# Fitting an antibody Fv to an acidic turn on Cyanovirin-N

This site on Cyanovirin-N from Microdochium posed a mixed chemical problem: a tryptophan and a cysteine offered nonpolar surface right beside acidic side chains and exposed backbone. A binder had to cover the greasy part while giving the polar groups partners to replace their water.

Target sequence: MSFFDSSQDVRLEDNVLYATCCTADGEWQPTQIDLNDVLGNSSGIFEWGGGGWHGSATNYRLEGPVLVAQLDNGDGDWPEAKIDLNERITNNNGNLEFLG

Starting Fv: VH: QVQLPESGPRLVKPSETLSLTCSVSGESIIAGGAIWTWIRQHPGKGLEWIGNILGEDMILYSPSLKTRLTISIDTSKNQFYLRLNSATAADTAVYYCARNDPQRDGGRLHSAFMSVWGQGTTVTVSS VL: DIVMTQSPLSLPVTPGEPASISCRSSQSYLDSNGDSGLDWYLQKPGQSPQLLIYLASNRFSGVPDRFSGSGSGTYFTLKISRVEAEDVGVYYCMQRVKGSFTFGQGTKVEIK

All structures and outcomes here were computed rather than measured, with each design judged at its predicted interface. Numbering runs sequentially along each chain. Antibody residues are labelled heavy or light, and all others belong to the target. Each step was built on and compared with the best design so far, called the reference.

## Heavy CDR-H1 and CDR-H2, from Cys22 to Asn93

Step 1 put leucine in place of heavy Gly33 and asparagine in place of heavy Met58, and it outperformed the starting design in silico. The glycine in CDR-H1 had only grazed Asp5, whereas leucine lay against Ser6, Cys22 and Trp28. In CDR-H2, methionine had rested along Asn91, Asn92 and Asn93, and asparagine added hydrogen bonds to the backbone of Asn91 and Asn93.

Each side chain plausibly suited its surroundings, one nonpolar and one polar, though their contributions could not be separated. Both were carried forward.

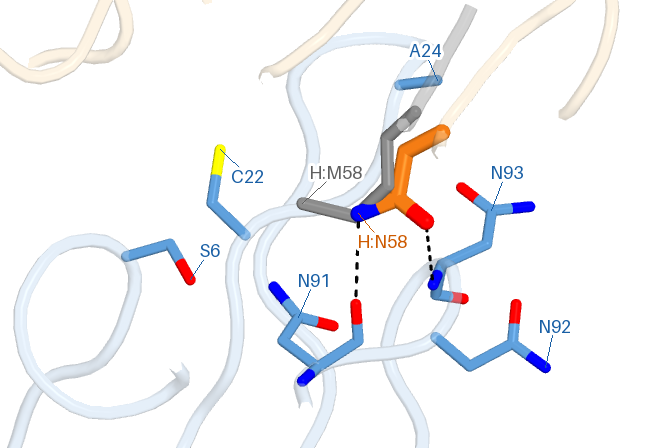
Asparagine in place of heavy Met58 near target Asn91, Asn92 and Asn93, with the old side chain gray, the new one orange and target residues blue. These views use one predicted model apiece and draw its polar contacts as dashes; the discussion ignores those that don't recur across predictions.

Step 2, with arginine in place of heavy Leu54 and lysine in place of heavy Asn58, underperformed by a wide margin in silico. The leucine had covered Cys22, Thr23 and Ala24, and the asparagine had bonded to target backbone. The variant could not be placed reliably, so its contacts were unknown. Long, charged side chains may have fitted these close quarters poorly.

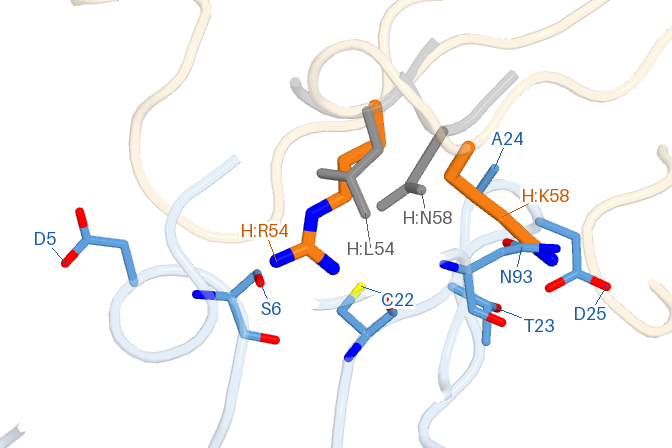
Arginine in place of heavy Leu54 and lysine in place of heavy Asn58, laid onto the earlier pose near target Cys22, Thr23, Ala24 and Asn93.

With aspartate in place of heavy Asn58 and glycine in place of heavy His110, step 3 outperformed the reference in silico. Aspartate stayed against Asn92 and Asn93 and kept the bond to the Asn93 backbone, but lost the one to Asn91. In CDR-H3, glycine gave up the histidine's backbone bond to Trp28.

Heavy Phe113 reached Asp25, while heavy Leu109 left Thr20 and Trp28. With so much lost, the contacts did not explain the gain. This design became the reference.

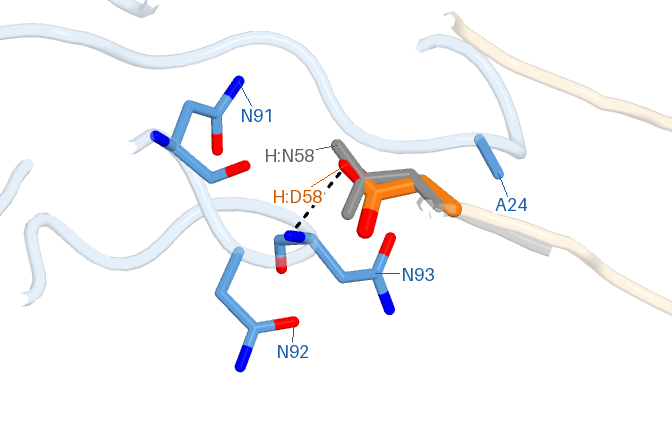
Aspartate in place of heavy Asn58, beside target Asn91, Asn92 and Asn93.

## The Ala24–Asp25 turn and its surroundings

Step 4 combined asparagine in place of heavy Gly32, leucine in place of heavy Ile35, proline in place of heavy Asn52 and arginine in place of light Phe101. It underperformed in silico. Heavy position 32 lost a faint touch on Met1, and heavy position 35 moved from Ala24 to Cys22 and Gly26. Proline, which cannot donate a hydrogen bond, leaned on Ala24 where asparagine had bonded to its backbone. The arginine in CDR-L3 lay against Asp25, as phenylalanine had, and also bonded to its backbone.

The pose shifted, and heavy Leu33 lost Ser6 and Cys22. That rearrangement may have outweighed any local benefit.

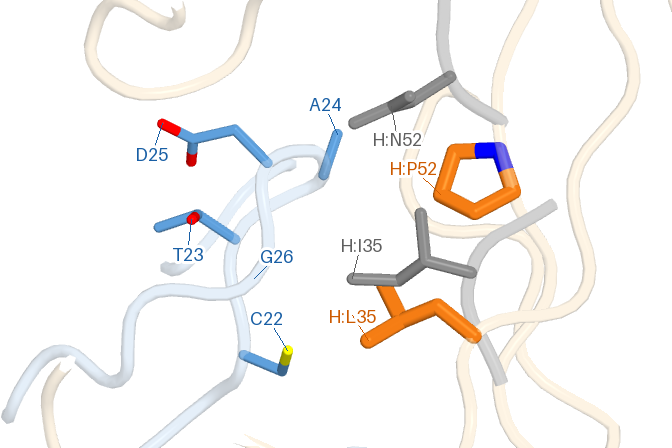
Leucine in place of heavy Ile35 and proline in place of heavy Asn52, around target Cys22, Ala24 and Gly26.

Asparagine in place of heavy Glu56 and arginine in place of heavy Leu109 made up step 5, which underperformed the reference in silico. Neither old residue had held the target consistently. The asparagine merely brushed Met1 and the arginine found no lasting partner, leaving the decline unexplained.

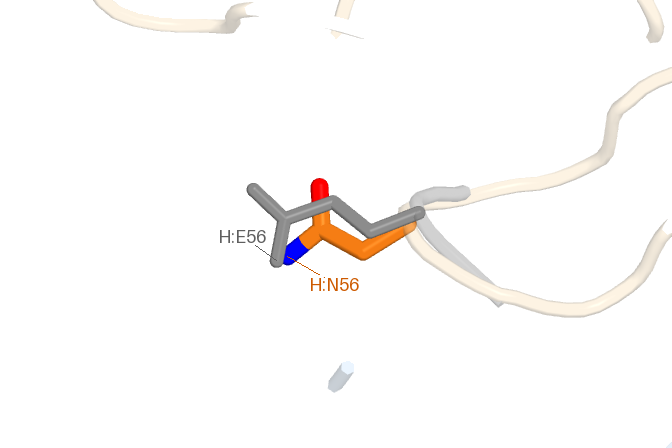
Asparagine in place of heavy Glu56, with no target residue near enough to be drawn.

Step 6 brought threonine in place of heavy Ile59, arginine in place of heavy Leu109, proline in place of heavy Ala112 and arginine in place of light Phe101, and together they outperformed the reference in silico. Where phenylalanine had simply rested against Asp25, light Arg101 formed a salt bridge with it and a hydrogen bond to its backbone. Heavy Arg109 now lay against Trp28. The threonine only skimmed Ala24 and Asn93, and the proline, like the alanine before it, had no persistent contact.

Pairing a positive charge with Asp25 was an attractive explanation, but no replacement was tested alone. Both arginines had already appeared in losing designs with different contacts, so context seemed to matter. All four replacements were kept.

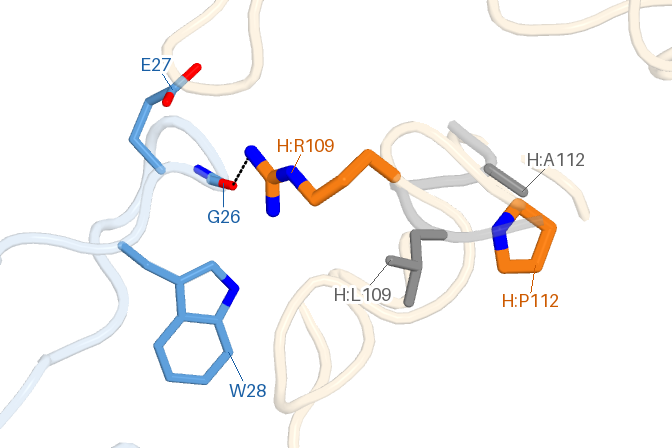
Arginine in place of heavy Leu109 and proline in place of heavy Ala112 near target Gly26, Glu27 and Trp28, with the old binder laid onto the new pose.

In step 7, valine in place of heavy Gly32, phenylalanine in place of heavy Asn52, leucine in place of heavy Arg104 and tyrosine in place of light Arg101 underperformed severely in silico. No trustworthy pose emerged. In the reference, the glycine and heavy Arg104 had contributed little contact, whereas heavy Asn52 and light Arg101 had bonded to Ala24 and Asp25. Exchanging those polar partners for bulky rings was a plausible cause.

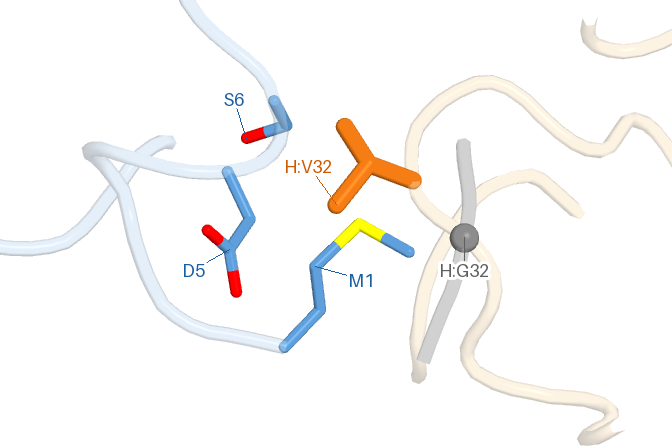
Valine in place of heavy Gly32, laid onto the earlier pose near target Met1, Asp5 and Ser6.

## The rim near Met1, Gln8 and Glu27

Step 8 tried aspartate in place of heavy Gly55 and histidine in place of heavy Thr59, and it underperformed in silico. Aspartate pressed against Met1, which glycine had only grazed, while histidine kept a slight touch on Ala24 and lost Asn93. These small changes explained little, although the loop may have needed glycine's backbone freedom.

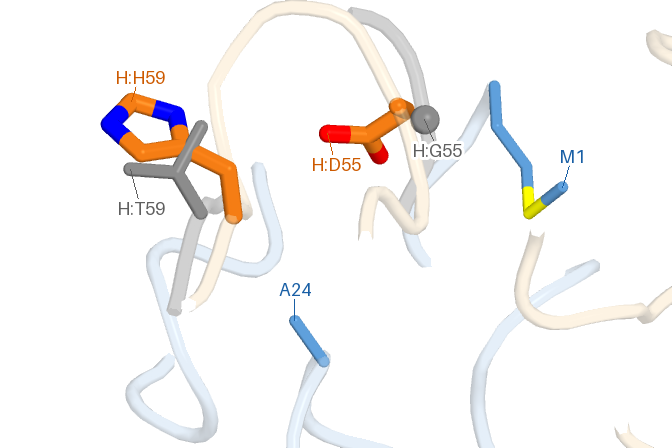
Aspartate in place of heavy Gly55 and histidine in place of heavy Thr59, with target Met1 and Ala24.

For step 9, asparagine in place of heavy Asp105 and phenylalanine in place of light Val97 roughly matched the reference in silico. The asparagine gained a backbone hydrogen bond to Gln8, while the phenylalanine remained as marginal to Asp25 as valine had been. The added bond brought no net advantage, and the reference stood.

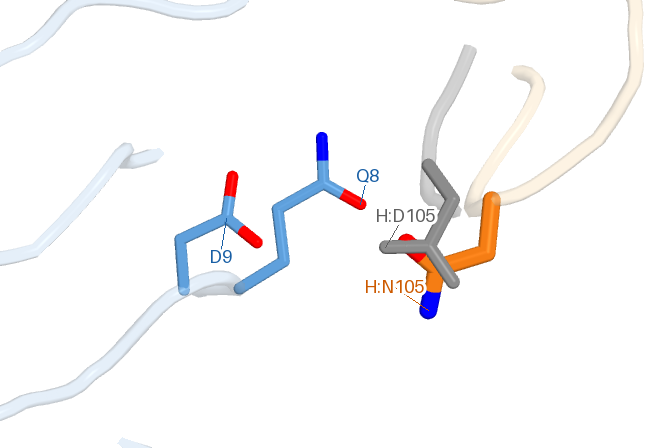
Asparagine in place of heavy Asp105, near target Gln8 and Asp9.

Step 10 put valine in place of heavy Ile30, glutamine in place of heavy Thr59, histidine in place of light Ser32 and serine in place of light Arg101. In silico, it underperformed badly. The heavy replacements shed only faint contacts with Met1 and Asn93. The histidine in CDR-L1 kept serine's hydrogen bonding to Glu27, added a backbone bond and reached Trp28.

The new serine, however, lost the arginine's entire hold on Asp25. Gains nearby, including heavy Phe113 settling against Asp25 and Gly26, apparently could not compensate.

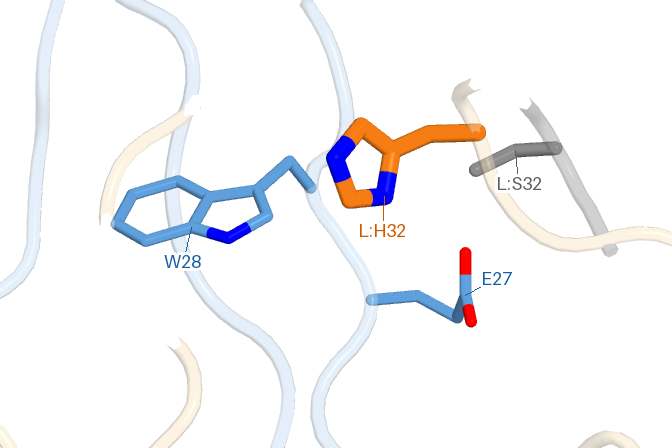
Histidine in place of light Ser32, beside target Glu27 and Trp28.

## Cys22, Trp28 and the neighbouring light-chain contacts

Phenylalanine in place of heavy Pro102 and proline in place of light Lys98 outperformed the reference in silico at step 11. The old CDR-H3 proline had covered Cys22, whereas the aromatic ring reached both Cys22 and Trp28, probably burying more nonpolar surface. Light position 98 stayed at the fringe of Asp25.

Salt bridges also appeared between heavy Arg108 and Asp9 and between light Arg96 and Glu27, and heavy Gly110 bonded through its backbone to Trp28. Either replacement could have helped organize these loops, and both were retained.

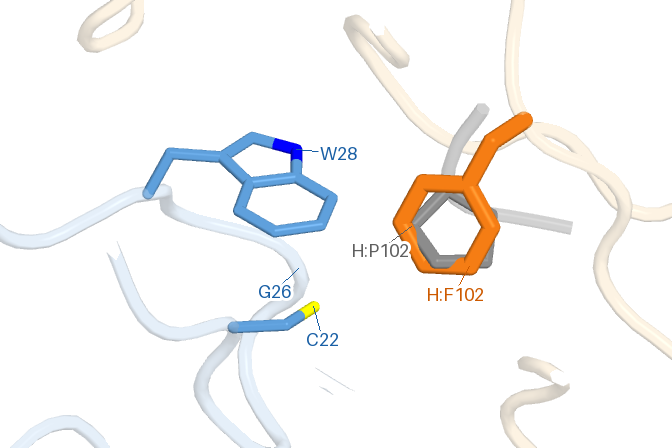
Phenylalanine in place of heavy Pro102, with target Cys22, Gly26 and Trp28.

Step 12, lysine in place of light Gly99 with asparagine in place of light Arg101, underperformed by a large margin in silico. Lysine preserved the glycine's backbone bond to Asp25 but formed no salt bridge, and asparagine lost hold of that residue. Light Ser32 also lost its bonds to Glu27. A positive charge merely close in sequence seemed no substitute for the arginine.

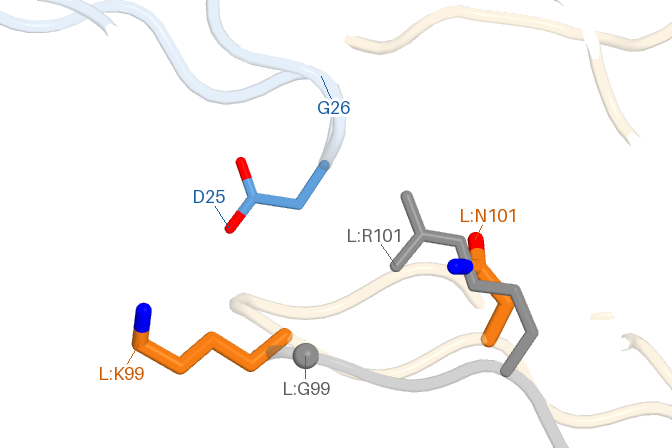
Lysine in place of light Gly99 and asparagine in place of light Arg101, near target Asp25 and Gly26.

With valine in place of heavy Leu33 and isoleucine in place of light Val97, step 13 underperformed in silico. Valine still met Ser6, Cys22 and Trp28, and light position 97 still only skirted Asp25, but light Ser32 lost its backbone bond to Glu27. The shorter valine may have filled the space less snugly.

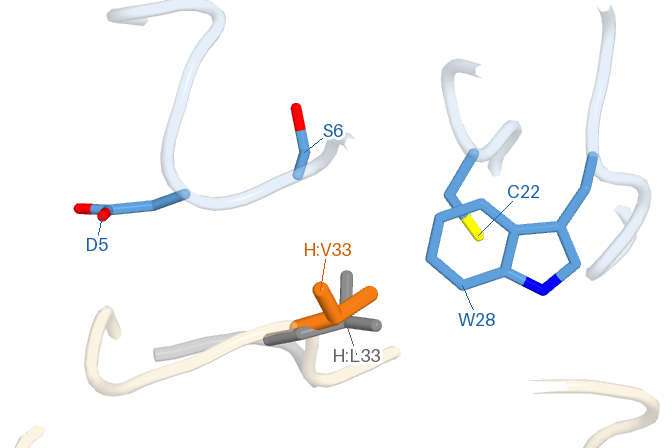
Valine in place of heavy Leu33, among target Ser6, Cys22 and Trp28.

Step 14 placed lysine in place of light Asn33 and glycine in place of light Arg101, and this pair underperformed the reference in silico. Lysine lost a glancing contact with Trp28, and glycine left Asp25 without its salt bridge. Light Pro98 reached Glu27, but light Ser32 let go of it and heavy Ile35 left Ala24. Again, removing the arginine coincided with a poorer result.

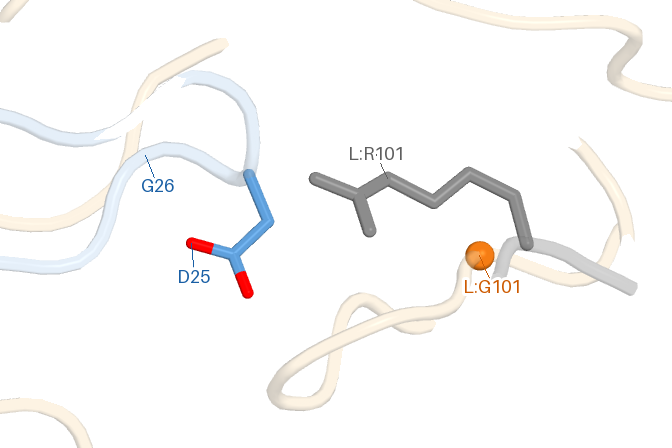
Glycine in place of light Arg101, near target Asp25 and Gly26.

Isoleucine in place of heavy Leu33 and threonine in place of heavy Leu60 underperformed in silico in step 15. Isoleucine kept Cys22 and Trp28 but lost Ser6. Threonine bonded to the Asp25 backbone but no longer covered Ala24, and heavy Asp58 traded Asn93 for Thr23 and Ala24. Like valine, isoleucine branches next to the backbone, which may have suited heavy position 33 less well than leucine's shape.

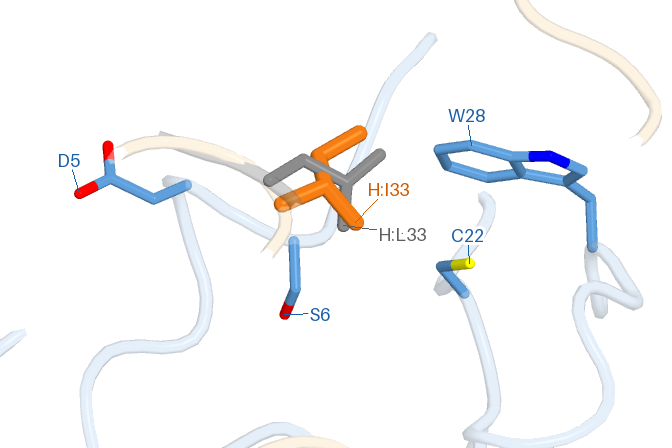
Isoleucine in place of heavy Leu33, with target Ser6, Cys22 and Trp28.

## What the target wants from a binder

The best design overall came from step 11 and carried the replacements of steps 1, 3, 6 and 11, with aspartate ending up at heavy position 58. It far outperformed the start in silico, with a confidently predicted interface.

Final Fv: VH: QVQLPESGPRLVKPSETLSLTCSVSGESIIAGLAIWTWIRQHPGKGLEWIGNILGEDDTLYSPSLKTRLTISIDTSKNQFYLRLNSATAADTAVYYCARNDFQRDGGRRGSPFMSVWGQGTTVTVSS VL: DIVMTQSPLSLPVTPGEPASISCRSSQSYLDSNGDSGLDWYLQKPGQSPQLLIYLASNRFSGVPDRFSGSGSGTYFTLKISRVEAEDVGVYYCMQRVPGSRTFGQGTKVEIK

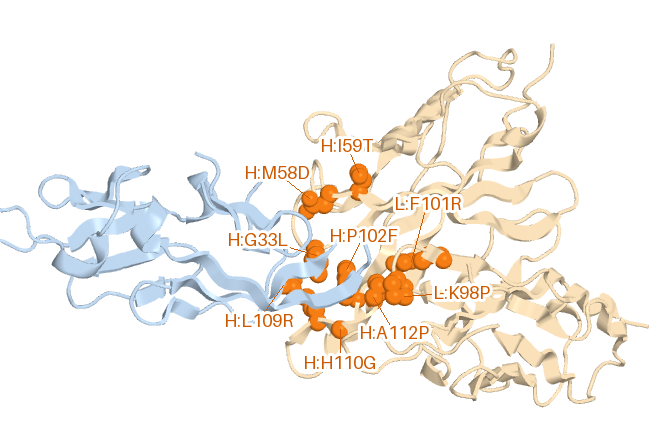
The whole final complex, with the target pale blue, the binder pale orange and side chains that differ from the start as orange spheres.

The predictions favored nonpolar cover for Cys22 and Trp28, from leucine at heavy 33 and phenylalanine at heavy 102, with heavy Arg109 also lying against the tryptophan. Heavy Ile35, Leu54 and Leu60 enclosed Ala24. Backbone groups were best served by compact polar partners: heavy Asn52 for Ala24 and heavy Asp58 for Asn93.

For the acids, the models favored well-placed arginines: light 101 for Asp25, light 96 for Glu27 and heavy 108 for Asp9. Light Tyr29 and Ser32 added hydrogen bonds to Glu27. Light Arg101 had the most consistent support, since every design that removed it underperformed, though always alongside other replacements.

With the same caveat, the predictions argued against valine or isoleucine at heavy 33, proline or an aromatic ring at heavy 52, and long positive side chains at heavy 54 and 58 together. They also discouraged gaining a contact at the rim at the cost of one on the Ala24–Asp25 turn.